# Reading a minibinder's interface with a BYS1 domain protein

The target is a BYS1 domain protein from Ophiocordyceps australis: MVLFSLGLVVTAAAATAAHGTSVDKSNNKGFGYAQVVNECDFQLTVYSVGQFQRGPFYVETGSTWAEQMWRDPVAGGIAIKVLPKNNESDALGGAHTVFAYNANQPEGNLNYDLTNVFKPDVFAGHAMEMRAGPGCPVVYWPEGHATQSAGRACQGGVTSNLTLTICKDFD

The starting design is a minibinder of 68 residues: MSKIEIIVKDGIMHVKTDDESEEYNVEDLSNEEIIKLAKALAEKYLKSDFNLFVDLLKGGMEIHIFKV

Co-folded model of the target and the binder:
Amino acid sequence: MVLFSLGLVVTAAAATAAHGTSVDKSNNKGFGYAQVVNECDFQLTVYSVGQFQRGPFYVETGSTWAEQMWRDPVAGGIAIKVLPKNNESDALGGAHTVFAYNANQPEGNLNYDLTNVFKPDVFAGHAMEMRAGPGCPVVYWPEGHATQSAGRACQGGVTSNLTLTICKDFD
Amino acid sequence: MSKIEIIVKDGIMHVKTDDESEEYNVEDLSNEEIIKLAKALAEKYLKSDFNLFVDLLKGGMEIHIFKV
Repeated sequence: MVLFSLGLVVTAAAATAAHGTSVDKSNNKGFGYAQVVNECDFQLTVYSVGQFQRGPFYVETGSTWAEQMWRDPVAGGIAIKVLPKNNESDALGGAHTVFAYNANQPEGNLNYDLTNVFKPDVFAGHAMEMRAGPGCPVVYWPEGHATQSAGRACQGGVTSNLTLTICKDFD
Repeated sequence: MSKIEIIVKDGIMHVKTDDESEEYNVEDLSNEEIIKLAKALAEKYLKSDFNLFVDLLKGGMEIHIFKV
């Protein structure tokens, strides 16, 4: 039960009232978007997880899901969960890929990571690419899994898009 | 070590680093208290700034912590 213990939900509720003010807009104004591009011939399911899980969001072949990057008041970072629709029977229990970011502040580093949770690797045999803004390190998984740590950092990357492409054509 | 993974399952927090693992009983803690404990452990072990994100799972969570 993630029923949190906390005043961070109060922060989210205050964000409802205070969002019309400078607090929430100042926190992520000008942030780029986290995007999931589906180049597979099957539908994807996407969730966006901070302290709470949002979704499901369905991404058809050739389509893109996006959210403006933000910081969760409890967790800080956001984990975007991605899996084929056929595997979505329970978003909390099935094998999935986590595409995660920490957008630490308007002019700070963008930290991003790519990892698989549970076996078998959910996109085994499908190329995947995680690409941030210009000049930022790119992570490319030609077989749908890491051979080494995929965590990256990019100064100034917060104001550019961060994109995960599933089933990248250029294996 | 630049990354720590923490798995919470069945009231037990499992902390995985290189070749070590530790376990903490967290059955009486809320999820926020669990995340705060994970942050405290990260401060203790990494001794540097870090980032964190949470993946919610059936019956638990995974907390991922990275050295900045």

The site is a set of target strands with loops around them. The binder's fourth strand, which includes positions 51 to 57, runs across it, from target N102 and N111 at one end to target H96 and F118 at the other, and makes a backbone hydrogen bond with target G77 on the way. The binder's first helix rests against the target loop carrying V74 and A75.

All structures and effects described here are predictions from a structural model, plausible but never checked by experiment. Each mutant is made from, and compared with, the best design so far, called the parent.

## E32T, N51A and L56Y

Binder E32 has no steady target contact, N51 lies against target N102 and N111, and L56 meets target V49 and F52 while its backbone bonds to target K81. What happens when they become threonine, alanine and tyrosine?

Predicted affinity falls steeply, and the starting design remains the parent. The mutant cannot be placed on the target with confidence. Losing the amide at 51 or crowding a ring into 56 could be responsible, but the substitutions cannot be separated.

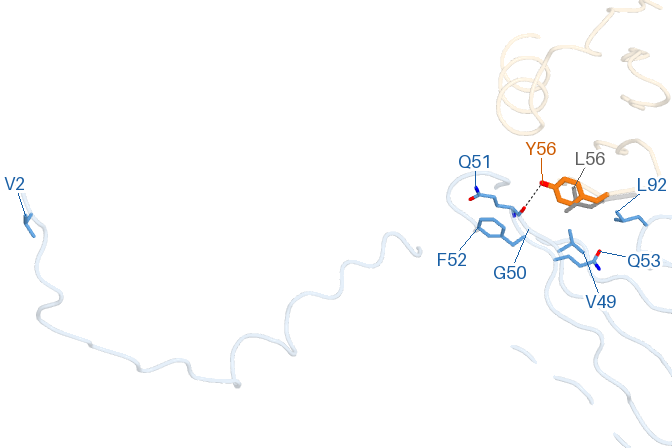
Binder L56Y near target V49, F52 and Q53, with the old side chain in gray, the new one in orange and target residues in blue. In every panel, a dashed line is a polar contact in that particular model; a bond that most other predictions lack is treated as absent in the text.

## K36L and L52M

On the binder's helix, K36 makes no lasting contact. On its strand, L52 touches target A75 and pairs backbones with target G77. How do leucine at 36 and methionine at 52 fare?

The mutant is predicted to bind more tightly and becomes the parent. The binder shifts: L36 reaches target A13, and M52 keeps the old contacts while adding a backbone hydrogen bond to target N102. Binder V54 gains target A75, and F53 leaves target A79. Flexible methionine may let the strand settle better, though either substitution could be behind the gain.

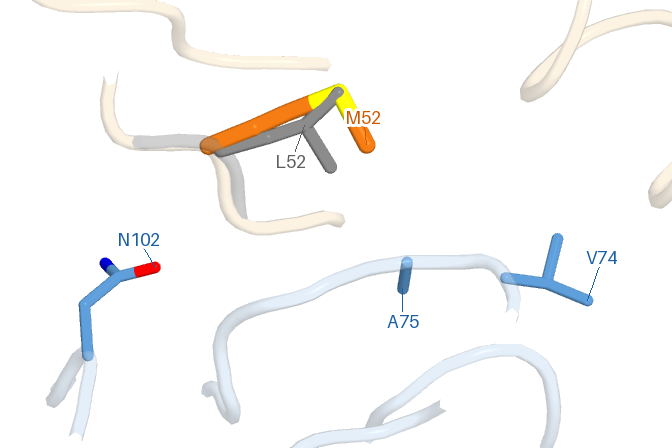
Binder L52M beside target V74, A75 and N102, with the old binder laid onto the new pose.

## L37Y and V54F

Binder L37 touches target V9, and V54 sits against target A75. Is there room for tyrosine and phenylalanine in their places?

This mutant is far inferior by the score and is set aside. No reliable complex emerges. A ring at 54 may be too bulky beside the target loop, or tyrosine may disturb the binder's helix.

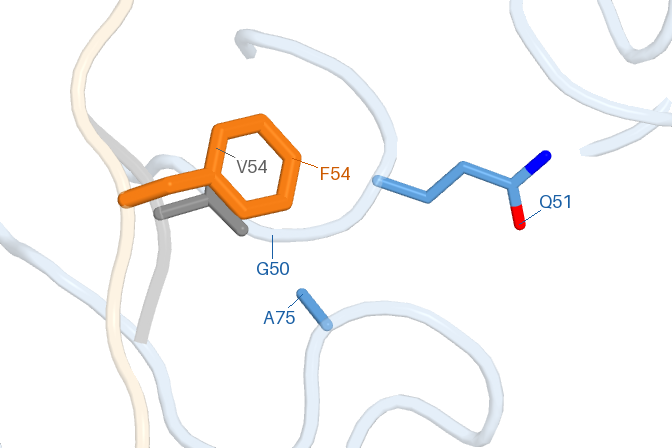
Binder V54F with target G50, Q51 and A75.

## L29Y and D55E

Binder L29 is a loop residue with no steady partner on the target. D55 forms a salt bridge with target K81 and a hydrogen bond with target H96. What follows if 29 becomes tyrosine and the acid at 55 grows by one carbon?

Binding is predicted to be much weaker, so the parent stays. There is no trustworthy pose to inspect. Glutamate keeps the charge but might overshoot the two partners, and the tyrosine may have a cost of its own.

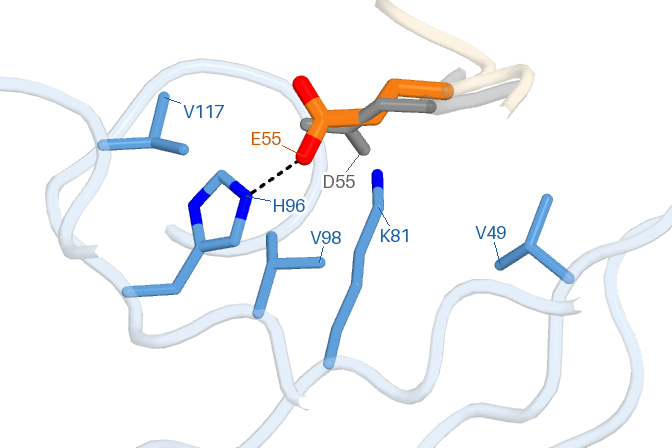
Binder D55E among target K81, H96 and V98.

## N51Q, M52I and D55A

Binder N51 hydrogen bonds to target N104 and N111, M52 engages target A75, G77 and N102, and D55 holds target K81 and H96. Can glutamine, isoleucine and alanine do these jobs?

Predicted affinity falls a long way, and none is kept. The binder's placement becomes uncertain. Alanine cannot form a salt bridge, which makes it a natural suspect, but both other changes also alter interface residues.

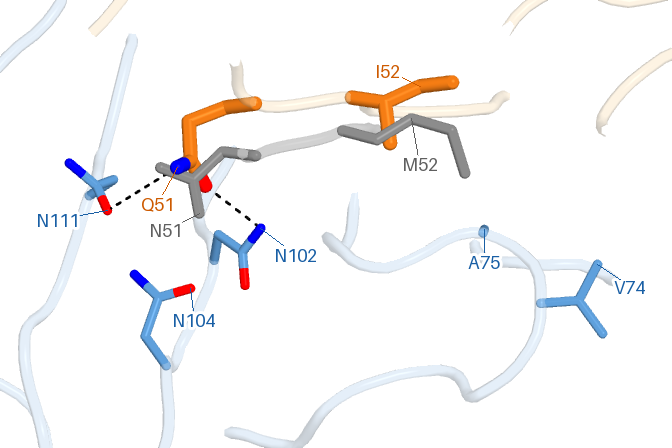
Binder N51Q and M52I near target A75, N102, N104 and N111.

## K58D

In the parent, binder K58 lies against target L92, and their backbones share a hydrogen bond. Does reversing the charge of this loop residue matter?

Predicted affinity rises, and D58 is carried forward. Aspartate makes the same contacts with target L92, so these do not explain the gain. A change in loop shape or longer-range electrostatics is possible.

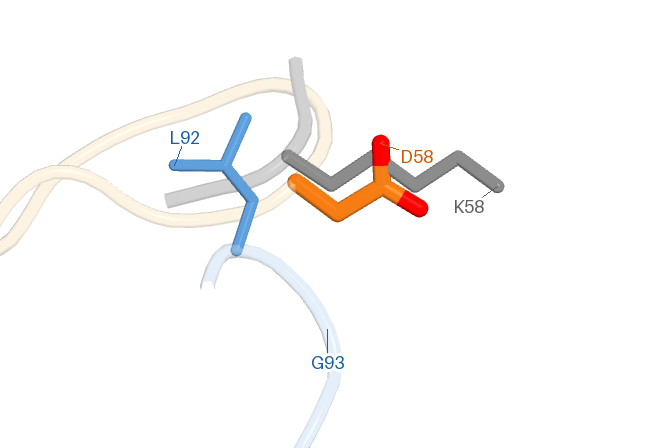
Binder K58D next to target L92 and G93.

## L29K and L36D

Neither binder L29 nor L36 touches the target steadily in this parent. What comes of making one a lysine and the other an aspartate?

The mutant is predicted to bind far more weakly and is dropped. The new residues have no steady contacts either, so the interface offers no explanation. Aspartate is generally a poor helix former, and either leucine may help support the binder's own fold.

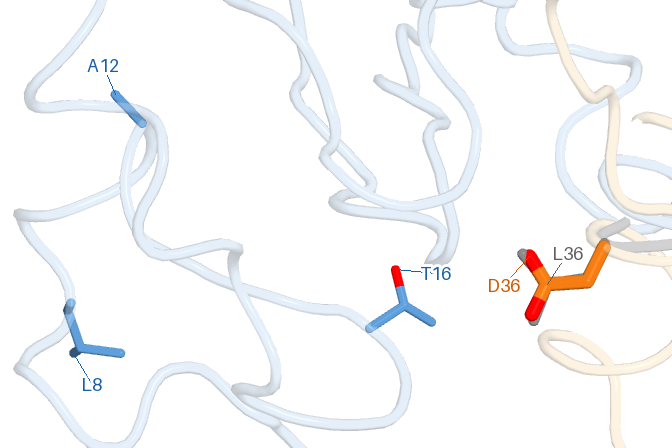
Binder L36D with target L8, A12 and T16.

## L36D, M52Y and V54L

Binder M52 and V54 both touch target A75, while L36 has no regular partner. Suppose 52 grows to tyrosine and 54 to leucine, with aspartate at 36: which way does the prediction go?

By the score the result is much inferior, and the parent stands. Y52 spreads over target V74, A75 and G76 and bonds to the V74 backbone, L54 still meets A75, and D36 stays unengaged. However, the binder shifts, and its K39 loses a hydrogen bond to that same backbone. The larger residues may displace the helix, although L36D, shared with the previous mutant, could also account for the loss.

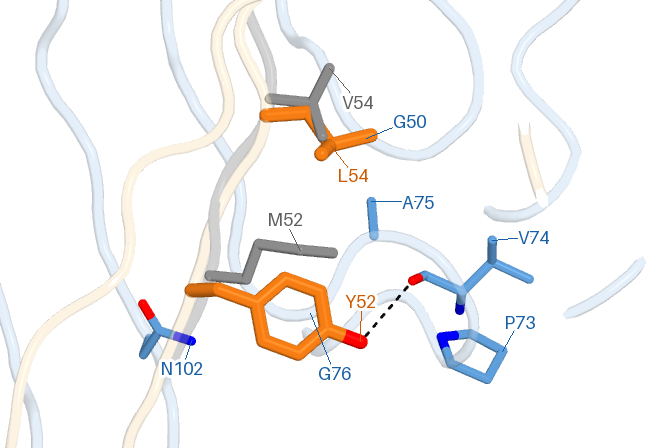
Binder M52Y and V54L against target V74, A75 and G76.

## F53Y and I65A

Binder F53 lies over target G77 and A100, whereas I65, on the fifth strand, has no steady target contact. What is the effect of adding a hydroxyl to the ring and trimming 65 to alanine?

This mutant is superior by the score, and both substitutions pass into the parent. Y53 keeps the old contacts, reaches target V98 and hydrogen bonds to target D113. Binder D55 also meets V98, and A65 remains out of contact. Tyrosine plausibly suits a nonpolar patch with an acid at its edge, though its effect is not isolated here.

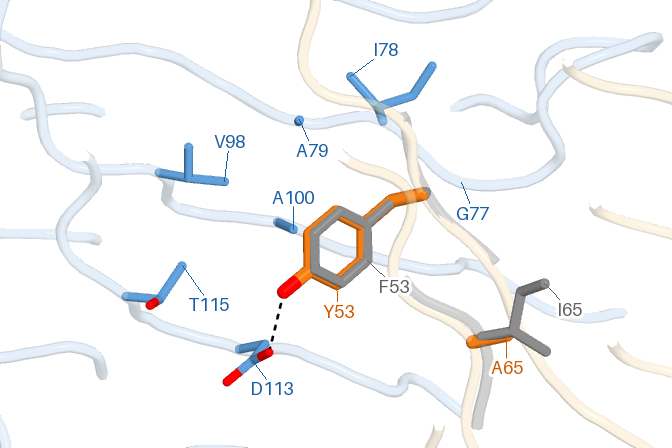
Binder F53Y and I65A with target G77, V98, A100 and D113.

## L36I, M52I and Y53F

Binder L36 grazes target V74, M52 rests on target A75, and Y53 bonds to target D113. How conservative are two isoleucines and a return to phenylalanine?

Predicted affinity falls sharply, leaving the parent in place. I36 has no steady contact, I52 keeps its backbone bonds but loses target A75, and F53 gives up target V98 and D113. The result fits a role for both the hydroxyl and methionine's unbranched reach, without telling us which matters more.

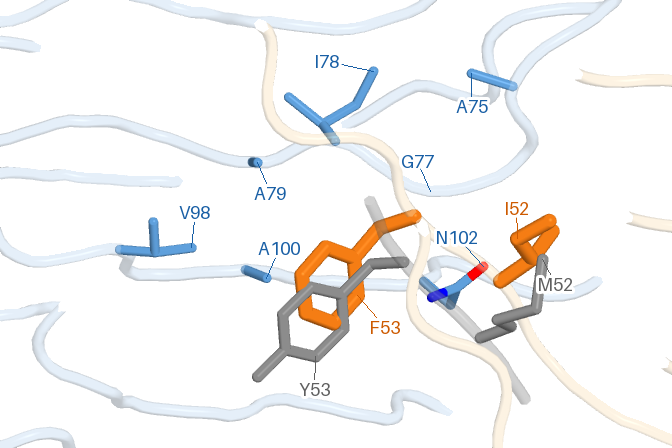
Binder Y53F and M52I near target A75, G77, V98 and A100.

## K3L and L57E

Binder K3 only brushes target D113, and L57 leans on target F118. What if 3 becomes leucine and 57 glutamate?

Much weaker binding is predicted, and the pair is discarded. No dependable pose is found. A carboxylate probably makes a poor replacement for leucine beside an aromatic ring, though losing the lysine may contribute.

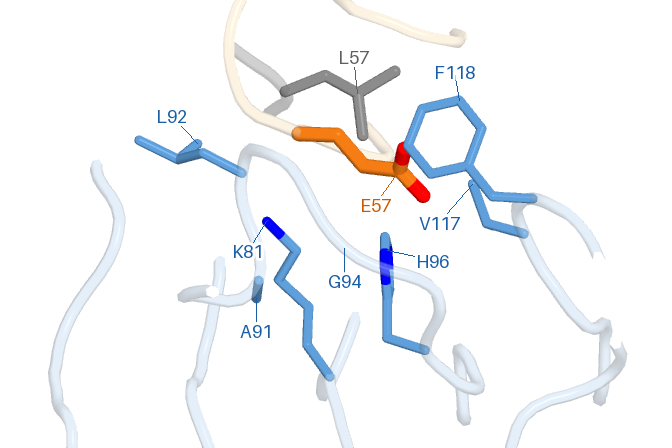
Binder L57E laid onto the parent's pose, near target L92, H96 and F118.

## Y53G

Binder Y53 spans target G77, V98, A100 and D113. How does the design fare with glycine here and nothing else changed?

Predicted affinity falls heavily, so tyrosine stays. The binder no longer finds a convincing position, and this time a single substitution is responsible. Glycine removes both ring and hydroxyl, and it probably loosens the strand too.

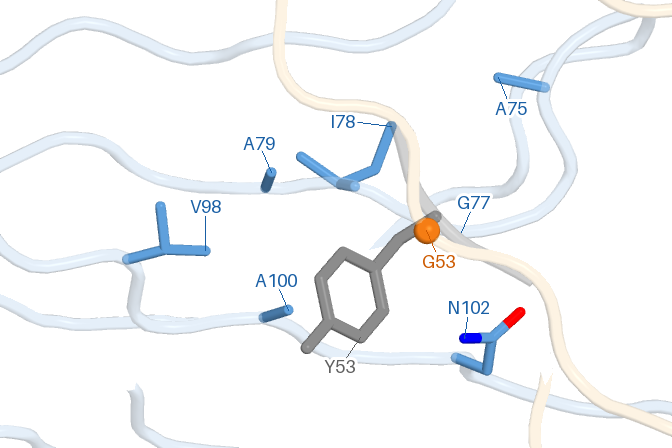
Binder Y53G laid onto the parent's pose, with target G77, V98 and A100.

## N51L, E62W and F66N

Binder N51 bonds to target N104 and N111, E62 skims target V117, and F66 lies on target N111. Do leucine, tryptophan and asparagine suit these places?

The mutant is greatly inferior by the score and is not kept. L51 contacts target Y101, N102, N111 and Y112, W62 covers target V117 and F118, and N66 bonds to target D113. Meanwhile, the hydrogen bonds of 51 vanish, as do those from binder M52 to target N102 and from Y53 to D113. The added packing apparently cannot repay these losses, and N66 may compete with Y53 for its partner.

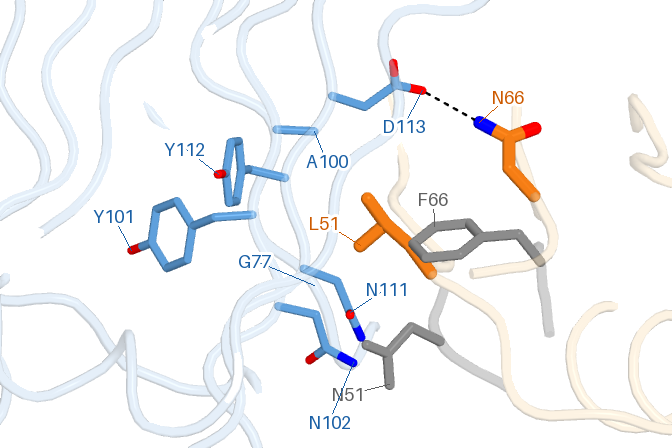
Binder N51L and F66N beside target Y101, N102, N111 and D113.

## D49K, L57M and E62L

Binder D49 sits in a loop without steady target contact, L57 touches target F118, and E62 just reaches target V117. What do lysine, methionine and leucine bring?

Tighter binding is predicted, and this mutant becomes the parent. K49 forms a salt bridge with target E107, M57 nestles among target A91, L92, H96 and F118, and L62 only grazes target V117 and F118. Binder K9 gains target L92 and D58 adds a backbone bond with target D90, while D55 loses target V98. The new charge pair and the fuller packing at 57 are likely contributors, but neither is tested alone.

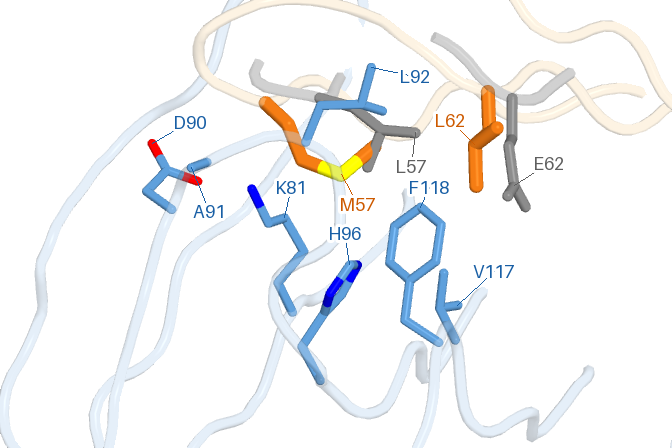
Binder L57M and E62L among target A91, L92, H96, V117 and F118.

## D58E

Binder D58 pairs its backbone with those of target D90 and L92. Does a longer acid make a difference?

Predicted affinity is essentially unchanged, and the parent keeps aspartate. E58 retains the backbone bonds and adds some packing against target D90. Contacts made through the main chain are presumably indifferent to an extra carbon in the side chain.

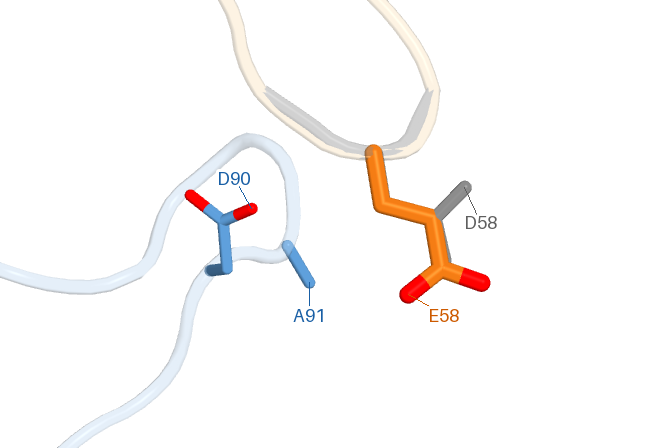
Binder D58E alongside target D90 and A91.

## E32L and I35N

On the binder's helix, E32 now touches target V74, and I35 fits against target Q51, V74 and A75. What happens when 32 turns nonpolar and 35 polar?

The mutant is predicted to bind much more weakly, and the parent is retained. L32 makes no steady contact, and N35 scarcely reaches the target loop. Binder L36 and K39 let go of target V74, and K9 leaves target L92. Gains elsewhere, including a salt bridge from binder K3 to target D113, do not compensate. The helix seems to lose its seat, perhaps for want of isoleucine's hydrophobic bulk.

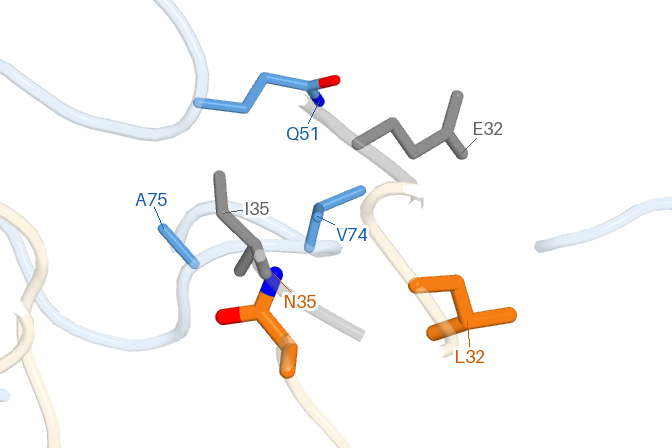
Binder I35N and E32L facing target Q51, V74 and A75.

## K39W, N51Q and M52F

Binder K39 bonds to the backbone of target V74, N51 to target N104 and N111, and M52 to target G77 and N102. Can all three be enlarged, to tryptophan, glutamine and phenylalanine?

Predicted affinity falls by a wide margin, and the parent is unchanged. W39 preserves the bond to target V74, but Q51 loses the one to target N111, and binder F52 the one to target N102. Binder K9, L36 and Y53 also shed packing contacts. The added bulk may nudge the strand out of alignment.

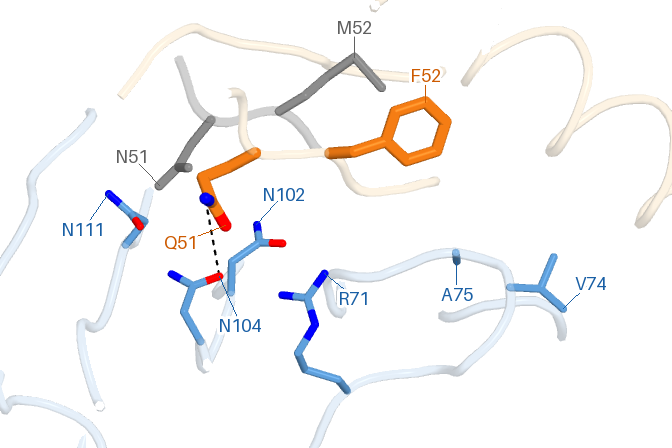
Binder N51Q and M52F with target A75, N102, N104 and N111.

## The resulting design

The best design overall carries K36L, D49K, L52M, F53Y, L57M, K58D, E62L and I65A. It is predicted to bind far more tightly than the starting design, and its interface is modelled with confidence.

Its sequence is: MSKIEIIVKDGIMHVKTDDESEEYNVEDLSNEEIILLAKALAEKYLKSKFNMYVDLMDGGMLIHAFKV

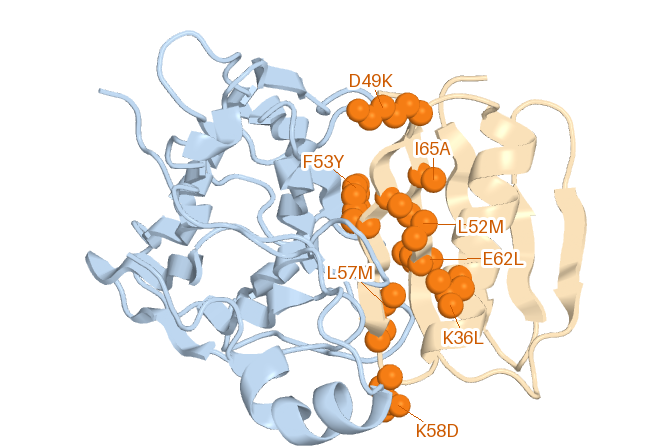
The whole final complex, with the target in pale blue, the binder in pale orange and side chains that differ from the start as orange spheres.

## What does this target want from a binder?

The predictions favor a strand that makes backbone hydrogen bonds across the site and carries closely fitted side chains. Binder position 53 has the clearest evidence of importance, and does best with a tyrosine that covers target G77, V98 and A100 and bonds to target D113. Flexible methionines are favored at 52, against target A75, and at 57, among target A91, L92, H96 and F118. Aliphatic V54 and L56 complete the packing.

Short polar residues supply the other anchors: binder N51 for target N104 and N111, and D55 for target K81 and H96. In the binder's flanking loops, the predictions favor lysine at 49, facing target E107, and either acid at 58, where the backbone does the bonding. On the helix, hydrophobic I35 and L36, together with E32 and K39, hold the target's V74 loop.

The predictions argue against removing the ring at 53. More tentatively, since these substitutions come in groups, they disfavor aromatics at 52, 54 or 56, isoleucine at 52, replacements for N51 or D55, an acid at 36 or 57, and a polar residue at 35. Extra contacts tend to pay off when the existing hydrogen bonds survive alongside them.